Tuning a nanobody against thiamine-phosphate synthase

The starting design is a 115-residue nanobody that sets all three of its binding loops, CDR1 to CDR3, against thiamine-phosphate synthase from Actinomycetota. Every structure and every verdict on binding here is computed, not measured.

Target sequence: MVTIETPGKSHFDIAKAAIDGGASIIQYRDKYASSRKLFADAFELRRLTRDAGALLIINDRVDIALAVEADGVHLGQDDLSLGEARRIVGDIYIIGISATCIDEAVEAAEQGADYIGLGPIFPTPSKNDAAPPMGLDGLVEIRETVDVPIVAIGGITIDNIEEVVRAGADGIAVISAVASAPDMTSAARTITDMIQNARTQAGAR

Starting nanobody: QLQLVESGGGLVQAGGSMRLSCAASRNVKRYVVGWHRQAPGKQRELVAKIYKKRTDYADSVKGRFTISRDNTKNTVYLQMNSLKVEDTAVYYCAARELFDSSDYWGQGTQVTVSS

Backbone model:
């Protein structure tokens, strides 16, 4: 999975490049945009993802997800709880939950999350989000404990992405590896191919 | 290896109905399953998709087409009502797990809508 958060680039341009490179899920995230801009961006992304047969996940804002008929939402630990979001979007929406430790991952799975965004896996430069990185050992432990799909997040680069997949991640959340590349489509394709190759070697199918 | 086999296509008069079936070789409960179509000289387009209970439709078929799934038969259906000549195409079933980058595809089934 490719996650898109875009200071300085169009969300649409990054999403299109990611899809052209083989991404099957786009997460729209913009912490600073007005609700009107969130709707406008998500509306364009809904059209793009629908035409490509990709899924659209909206970060935080269940109201925006409903308004553009997205495929789902992704919620952090400070957002609406899974139960609260279900009362709003019902059973048909995909709900992903961020988890930073095994207890959060188990709780999300027990409450019926469709997937878990698990991280940070490795150290990441963040001013305000200081959750300790769990490493590959933490990912392995959680993979062995929960049965829901896991998207690995945090400190993941081309240099470590294959190890993360081998440790049991079902998807990888990437932003700067694509958004900062001179050729975003080529970067996305390289990452997609690396994930698929690592899955084939791991026998995950 | 997931295998998908479409059936149910054929010739139908405009305004008529038809149901397509996509039989899977194994359980697709956790798969995103979609119907796509390709008209002559046009690009393939998504028609409908289903994941768990979540369904989604192209604007051109909303209200006329219904996607559904019978997990006991490993089969996904496309009920097509109020058919139009513009619906003439080869219809393909496709499926992938939620985070896979590529789909498994069926061979397609021809749907021809005559005026």
């Amino acid at each position: 999975m490719v996650t898109i958060e875009t200071p300085g680039k169009s969300h649409f341009d990054i999403a299109k490049a990611a899809i052209d490179g083989g991404a099957s899920i786009i997460q729209y995230r913009d912490k600073y945009a007005s609700s009107r801009k969130l709707f406008a961006d998500a509306f364009e992304l809904r059209r793009l993802t629908r035409d490509a047969g990709a899924l659209l996940i909206i970060n935080d804002r269940v109201d925006i997800a409903l308004a553009v008929e997205a495929d789902g939402v992704h919620l952090g630990q400070d957002d609406l709880s899974l139960g609260e979001a279900r009362r709003i979007v019902g059973d048909i929406y995909i709900i992903g939950i961020s988890a930073t430790c095994i207890d959060e991952a188990v709780e999300a799975a027990e409450q019926g999350a469709d997937y878990i965004g698990l991280g940070p896996i490795f150290p990441t430069p963040s001013k305000n989000d200081a959750a300790p990185p769990m490493g590959l050992d933490g990912l392995v432990e959680i993979r062995e404990t929960v049965d829901v799909p896991i998207v690995a997040i945090g400190g993941i680069t081309i240099d470590n992405i294959e190890e993360v997949v081998r440790a049991g991640a079902d998807g990888i959340a990437v932003i700067s590896a694509v958004a900062s590349a001179p050729d975003m489509t080529s970067a996305a394709r390289t990452i997609t191919d690396m994930i698929q190759n690592a899955r084939t070697q791991a026998g995950a199918r | 290896q997931l295998q998908l086999v479409e059936s149910g296509g054929g010739l139908v008069q405009a305004g008529g109905s038809m149901r397509l079936s996509c039989a899977a070789s194994r359980n697709v409960k956790r798969y995103v399953v979609g119907w796509h179509r390709q008209a002559p000289g046009k690009q393939r387009e998504l028609v409908a998709k289903i994941y768990k209970k979540r369904t989604d439709y192209a604007d051109s078929v909303k209200g006329r087409f219904t996607i559904s799934r019978d997990n006991t038969k490993n089969t996904v259906y496309l009920q097509m009502n109020s058919l139009k000549v513009e619906d003439t195409a080869v219809y393909y079933c496709a499926a992938r797990e939620l985070f896979d980058s590529s789909d498994y595809w069926g061979q397609g089934t021809q749907v021809t809508v005559s005026s």

Residues are numbered sequentially along each chain, not by an antibody scheme. In CDR1, Arg30 forms a salt bridge with target Asp147. In CDR2, Lys49 and Lys52 pair with target Asp71 and Asp114, while Tyr51 and Arg54 rest on target Ile94 and Ile92. In CDR3, Phe99 covers a largely nonpolar patch that includes target Ile25, Tyr115, Pro149 and Val151, and Asp100 pairs with target Arg199 and Arg205. Each mutant is built on the best design so far, called the reference, and compared with it.

1. Does swapping Arg96 to His and Ser101 to Gly weaken or strengthen the association with the target? Prediction: it weakens it, so the starting design remains the reference. Arg96 lies against target Ser24 and hydrogen-bonds to the backbone of target Gly53, while Ser101 only grazes the surface. The mutant cannot be placed reliably. Histidine may be too short for that bond, or glycine may loosen the loop.

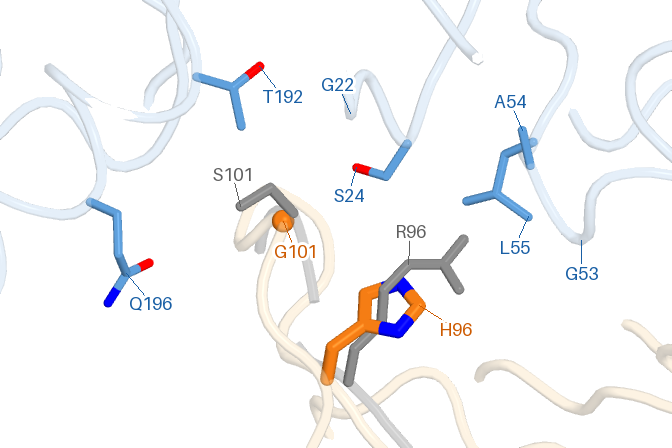
Arg96 to His and Ser101 to Gly near target Ser24, Gly53 and Gln196, with old side chains gray, new ones orange and target residues blue. These views use one predicted model apiece and draw its polar contacts as dashes; the description keeps to bonds found in a majority of the models.

2. If we swap Tyr51 to Trp, Arg54 to Tyr and Phe99 to Leu, should we expect the binder to improve? Prediction: yes, and this mutant becomes the reference. Trp51 keeps the contact with target Ile94. Tyr54 gives up arginine's bonds to the target backbone, but removes a positive charge near target Arg46, hydrogen-bonds to target Asp71 and reaches Ile94 too. Leu99 holds on to target Pro149 and Val151, leaving Ile25 and adding Ile150. Relief of charge repulsion may help, though no single swap can be credited.

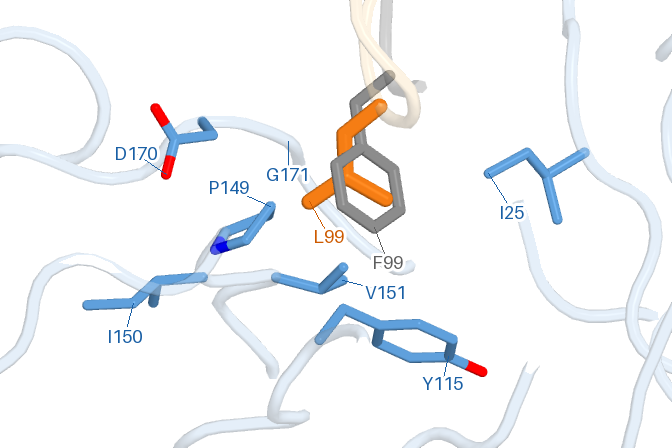
Phe99 to Leu among target Ile25, Tyr115, Pro149, Ile150 and Val151.

3. Does swapping Val32 to Leu and Asp100 to Ser compromise recognition of the target? Prediction: yes, severely, and neither swap is kept. In the reference, Val32 has no lasting contact, and the backbone of Asp100 hydrogen-bonds to target Ser24. The mutant has no dependable binding geometry. Serine could make the same backbone bond, so the lost negative charge is one suspect and the bulkier leucine another.

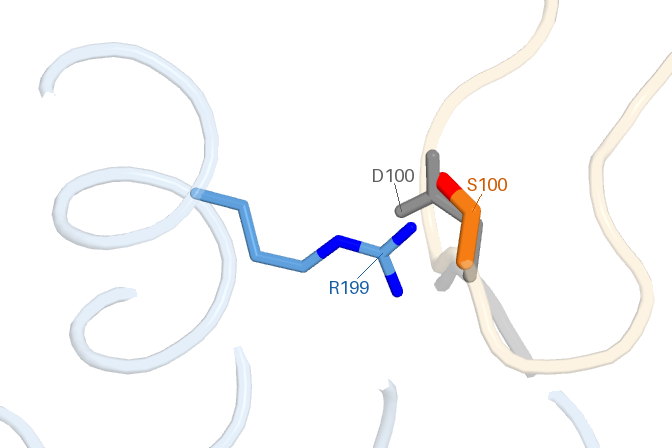
Asp100 to Ser beside target Arg199.

4. In which direction do Tyr54 to Trp and Leu99 to Phe push binding? Prediction: downward, so the reference stands. Trp54 still hydrogen-bonds to target Asp71 but trades target Ile92 for Leu55, which the binder's Lys49 stops touching. Phe99 regains its earlier footprint, and Arg30 loses its bond to the backbone of target Asp147. The larger rings may nudge other parts of the interface out of place.

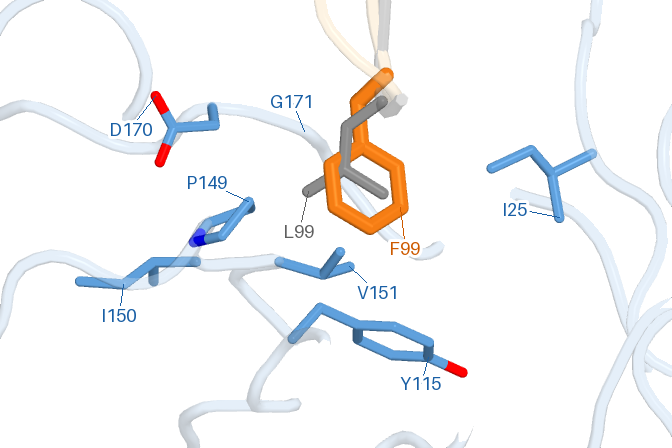
Leu99 to Phe among target Ile25, Tyr115, Pro149 and Val151.

5. Would replacing the reference with a mutant carrying Val32 to Leu and Trp51 to Tyr improve our hit? Prediction: yes, an improvement, and both swaps carry forward. Leu32 reaches target Leu55, a nonpolar contact that valine lacks. Tyr51 stays on target Ile94 and also meets target Asp114. Either gain could outweigh the hydrogen bond lost between Ser102 and target Gln196. Since leucine is acceptable here, Asp100 to Ser becomes the likelier problem in mutant 3.

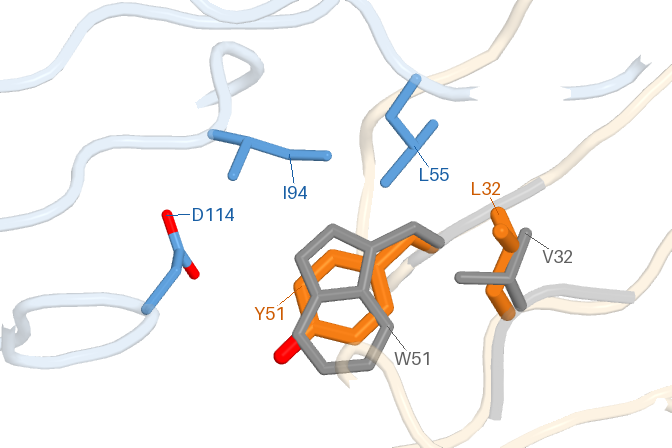
Trp51 to Tyr and Val32 to Leu with target Leu55, Ile94 and Asp114.

6. Claim: swapping Lys49 to Asn, Tyr54 to Trp and Asp100 to Ser makes a better binder than the reference. Agree or disagree? Prediction: disagree; it binds far worse and is dropped. Lys49 and Asp100 form salt bridges with target Asp71 and Arg199, and Tyr54 hydrogen-bonds to that same aspartate. No trustworthy arrangement emerges for the mutant. Neutral side chains cannot supply either bridge, which plausibly loosens both loops at once.

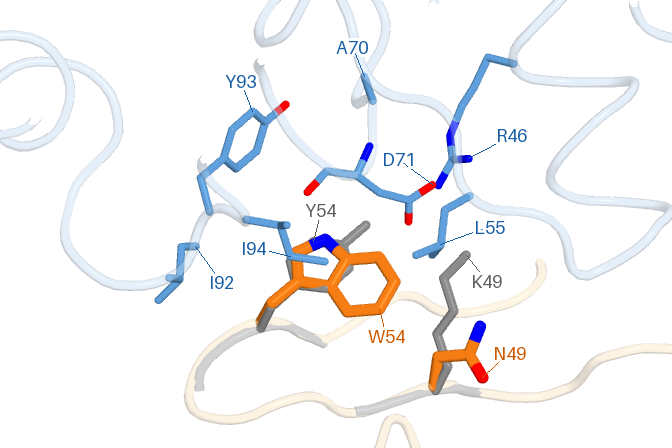
Tyr54 to Trp and Lys49 to Asn, overlaid on the reference pose, near target Arg46, Leu55, Asp71 and Ile94.

7. Does swapping Leu98 to Arg and Tyr104 to Phe weaken or strengthen the association? Prediction: it weakens it greatly, leaving the reference unchanged. Leu98 sits against target Asp114 and Tyr115, whereas Tyr104 has no regular partner. The mutant's placement is uncertain. Replacing a compact nonpolar contact with a long, charged side chain seems the likelier cause, even with an aspartate nearby.

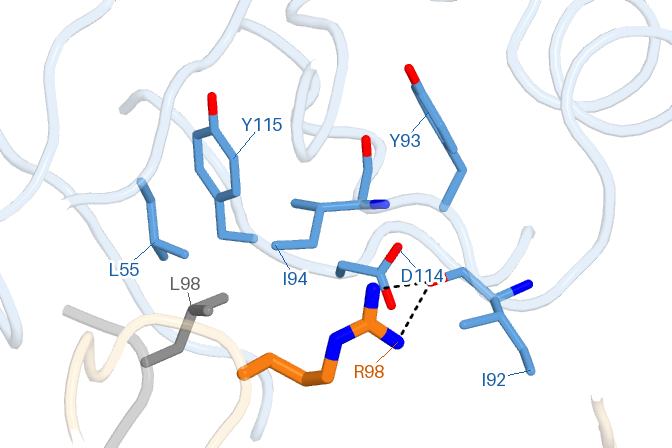
Leu98 to Arg near target Ile94, Asp114 and Tyr115.

8. If we introduce Leu98 to Tyr and Ser102 to Asp, should we expect a better binder? Prediction: no, expect a steep decline, so both swaps are discarded. Ser102 only brushes target Gln196, while Leu98 is seated on target Asp114 and Tyr115. The mutant yields no convincing complex. Two different, larger replacements for Leu98 now accompany large losses, suggesting limited room there, although neither is tested alone.

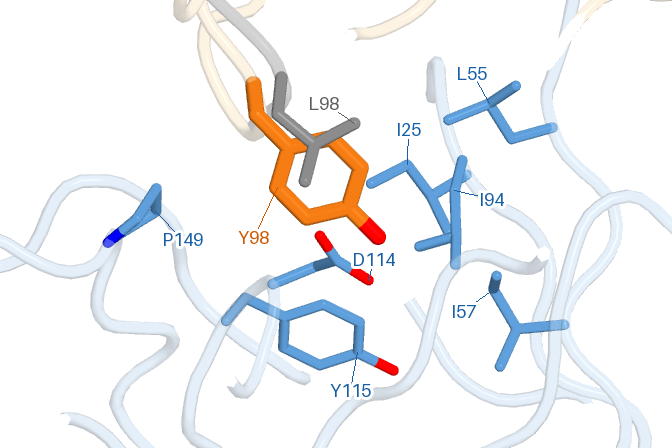
Leu98 to Tyr, overlaid on the reference pose, near target Ile25, Ile94, Asp114 and Tyr115.

9. Do Val28 to Ile and Glu97 to Gly compromise recognition? Prediction: yes, badly, and the reference stays. Val28 has no persistent contact, and Glu97 sits near the like charge of target Asp170, so the contacts do not explain the loss. The mutant has no well-defined position on the target. One possibility is that glycine makes CDR3 too flexible to present Leu98 and Leu99.

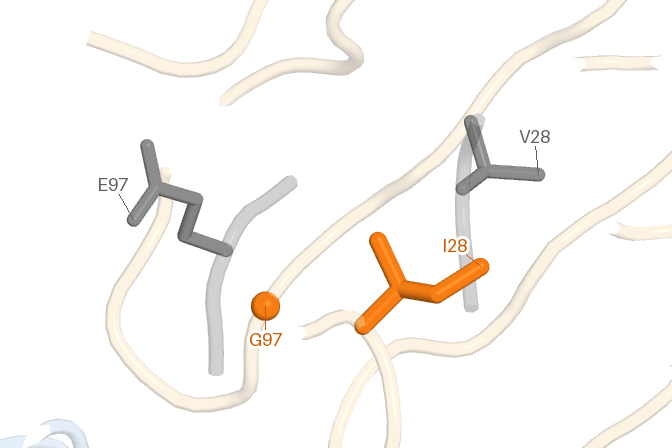
Glu97 to Gly and Val28 to Ile, with no target residue close enough to draw.

10. Which way do Tyr54 to Asn, Arg96 to Asn and Leu99 to Lys push binding? Prediction: sharply downward, and none is kept. Tyr54 engages target Asp71 and Ile94, Leu99 covers the patch around target Pro149 and Val151, and Arg96 makes only glancing contact in this reference. The new contacts cannot be assigned with confidence. Losing the aromatic ring and putting a charge on a nonpolar patch could each be costly.

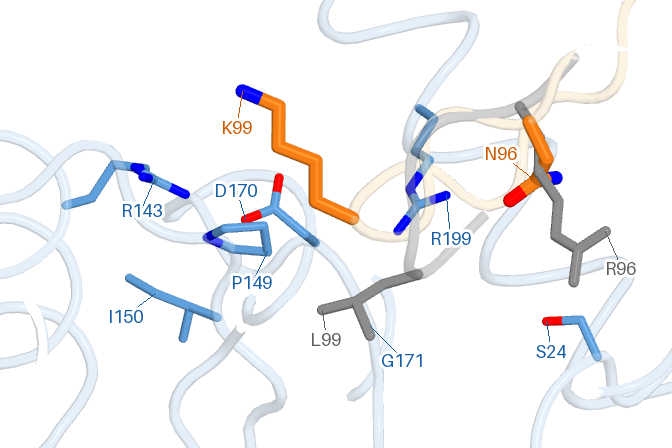
Leu99 to Lys and Arg96 to Asn, overlaid on the reference pose, near target Ser24, Pro149, Ile150 and Asp170.

11. Would trading the reference for a mutant with Tyr51 to Arg and Tyr54 to Glu improve our hit? Prediction: no, a major setback, so the tyrosines stay. Both rings lie on target Ile94, and Tyr54 hydrogen-bonds to target Asp71. The mutant finds no clear seat. Charged side chains probably cover the isoleucine poorly, and glutamate would bring a negative charge toward the aspartate.

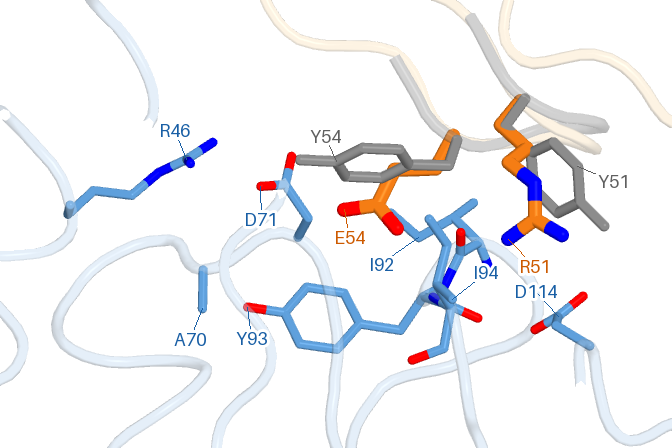
Tyr54 to Glu and Tyr51 to Arg, overlaid on the reference pose, near target Arg46, Asp71, Ile94 and Asp114.

12. Claim: the mutant with Tyr54 to Arg and Leu99 to Phe outperforms the reference. Agree or disagree? Prediction: disagree; it binds much worse and is set aside. Arg54 leaves target Asp71 and Ile94 for Asp91 and Ile92, gaining a salt bridge to target Asp114 but approaching target Arg86. Phe99 adds target Ile25 and Gly171 while losing Ile150. The binder's Asp56 also loses its bridge to target Arg46. The new contacts apparently do not repay those displaced.

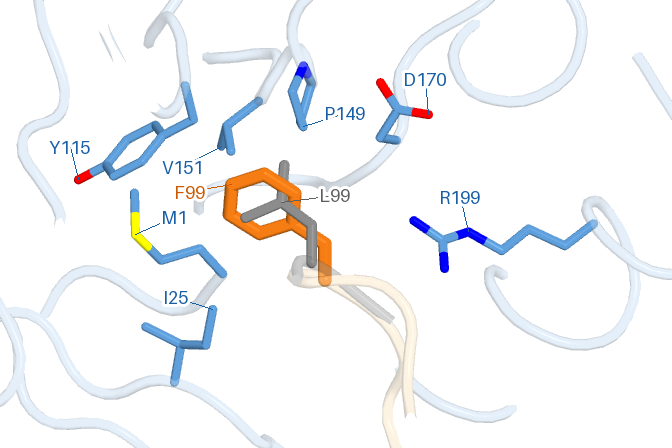
Leu99 to Phe near target Ile25, Tyr115, Pro149 and Asp170.

13. Do Lys49 to His and Ser101 to His weaken or strengthen the association? Prediction: they weaken it markedly, and the reference holds. Lys49 lies along target Leu55 and pairs with target Asp71, while Ser101 skims target Gly22, Ser24 and Gln196. How the mutant sits is unresolved. Histidine, shorter than lysine and mostly neutral, may forfeit the salt bridge at position 49, and its ring may crowd position 101.

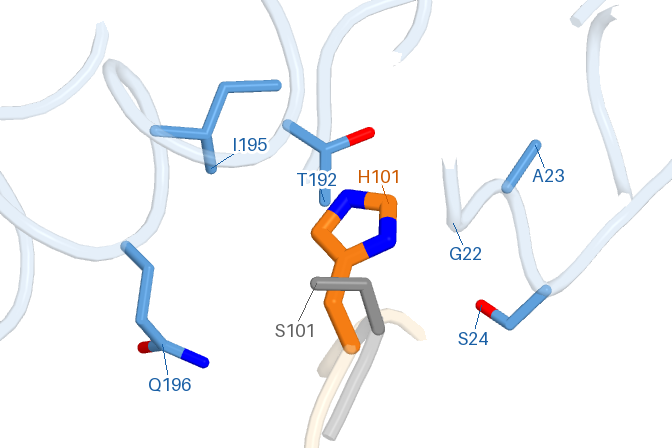
Ser101 to His near target Gly22, Ser24, Thr192 and Gln196.

14. If we swap Tyr51 to Val and Tyr54 to Leu, should the binder improve? Prediction: no, expect a decline, so neither carries forward. Val51 keeps target Ile94 but loses Asp114. Leu54 still touches target Asp71, without a hydrogen bond, and shifts from target Ile94 to Ile92 and Tyr93. The bridge from Lys62 to target Glu69 also disappears. Nonpolar character alone seems not to replace the reach and polarity of the tyrosine pair.

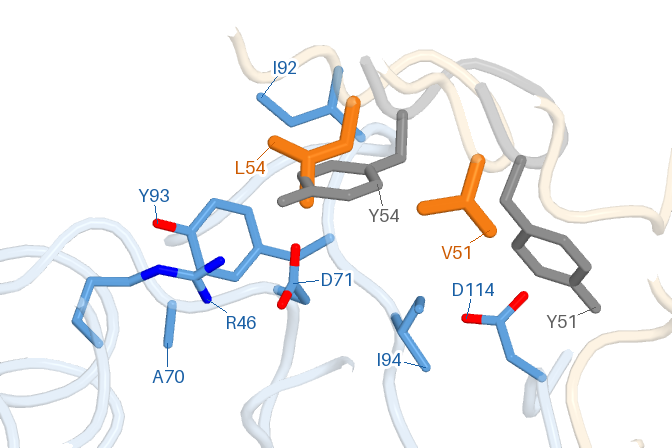
Tyr54 to Leu and Tyr51 to Val with target Asp71, Ile92, Tyr93, Ile94 and Asp114.

15. Does swapping Tyr51 to Phe and Ser102 to Gly compromise recognition? Prediction: no, it is essentially unaffected, and the reference is retained. Phe51 meets target Ile94 and Asp114 just as tyrosine does, and Gly102, like serine, only grazes target Gln196. This suggests that the ring at position 51 matters more than its hydroxyl.

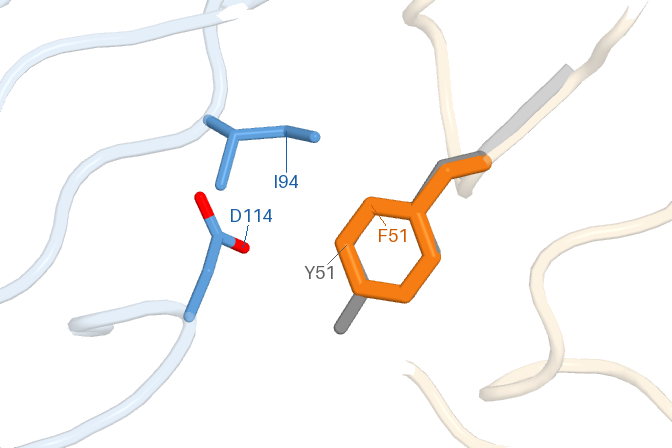
Tyr51 to Phe beside target Ile94 and Asp114.

16. In which direction does swapping Lys49 to Met and Leu99 to Trp move binding? Prediction: far downward, so the mutant is dropped. In the reference, Lys49 contacts target Leu55 and Asp71, and Leu99 nestles against target Pro149 and Val151. The mutant gives no reliable structure of the complex. Methionine mimics lysine's greasy stem but lacks its charge, and tryptophan may be too large for the leucine's patch.

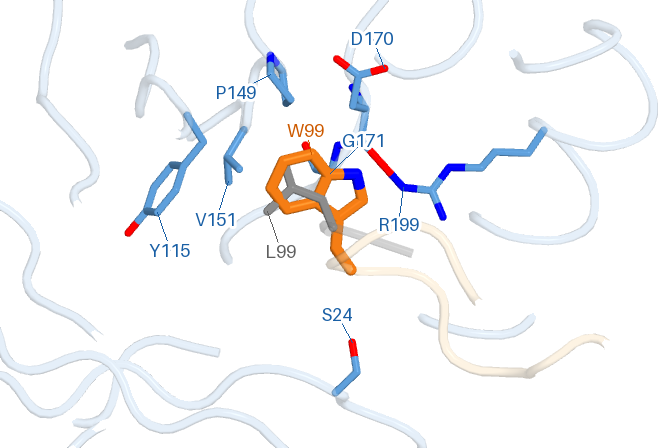
Leu99 to Trp near target Tyr115, Pro149, Val151 and Asp170.

17. Would replacing the reference with a mutant carrying Arg30 to Lys and Ser102 to Glu improve our hit? Prediction: yes, an improvement, and it becomes the reference. Arg30's salt bridge and hydrogen bond to target Asp147 give way to a faint touch from Lys30, while Glu102 settles against target Gln196, which serine hardly reaches. The longer glutamate may supply the gain, but the swaps are not separated and the contacts explain the result only partly.

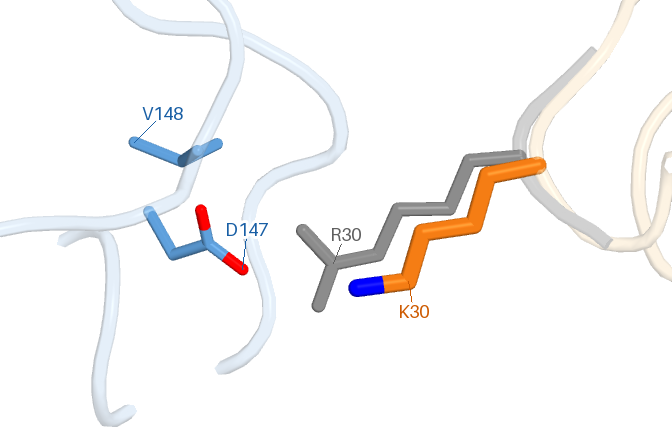
Arg30 to Lys beside target Asp147 and Val148.

18. Claim: on this new reference, Tyr54 to Arg and Leu99 to Phe make a better binder. Agree or disagree? Prediction: disagree; binding is far worse, and the swaps are not kept. This time Arg54 forms a salt bridge with target Asp71, but it sits near target Arg46 and again abandons Ile94. Phe99 again gains target Ile25 and loses Ile150. Tyr51 and Leu98 both leave target Asp114, and Glu97 loses a bridge to target Arg205. As in mutant 12, the pair seems to disturb contacts beyond its own.

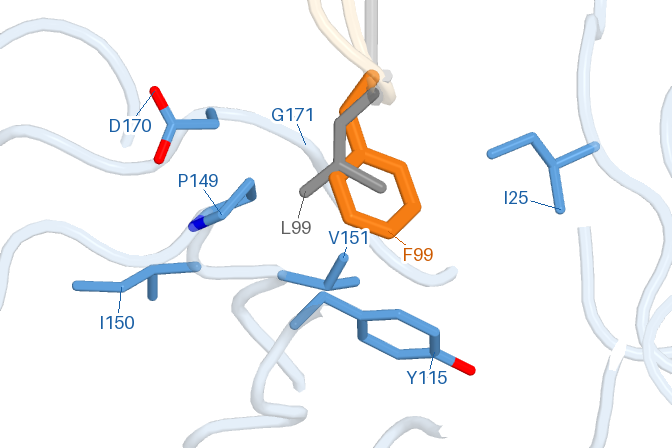
Leu99 to Phe among target Ile25, Tyr115, Ile150, Val151 and Gly171.

The best design overall is mutant 17, predicted to bind far better than the start. It carries Arg30 to Lys, Val32 to Leu, Arg54 to Tyr, Phe99 to Leu and Ser102 to Glu.

Final nanobody: QLQLVESGGGLVQAGGSMRLSCAASRNVKKYLVGWHRQAPGKQRELVAKIYKKYTDYADSVKGRFTISRDNTKNTVYLQMNSLKVEDTAVYYCAARELLDSEDYWGQGTQVTVSS

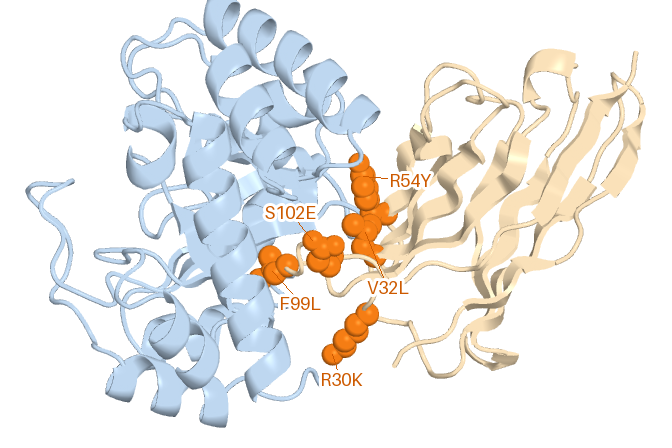
The whole final complex, with the target pale blue, the binder pale orange and side chains that differ from the start as orange spheres.

Because the swaps always come in groups, preferences at single positions are inferences. The predictions favor a binder that covers two nonpolar areas with closely fitted side chains. Around target Leu55 and Ile94, they favor leucine at binder position 32, tyrosine or phenylalanine at 51, and a tyrosine at 54 that also hydrogen-bonds to target Asp71. Around target Tyr115, Pro149 and Val151, they favor leucines at binder positions 98 and 99.

Beside these areas, the predictions favor matched charges: Lys49 facing target Asp71, Asp100 facing target Arg199 and Glu97 facing target Arg205. Glu102 adds a contact with target Gln196, while the salt bridge from binder position 30 appears dispensable. They argue against neutralizing binder positions 49 or 100, putting glycine at 97, enlarging 98 or 99, and placing charged side chains at 51, 54, 98 or 99.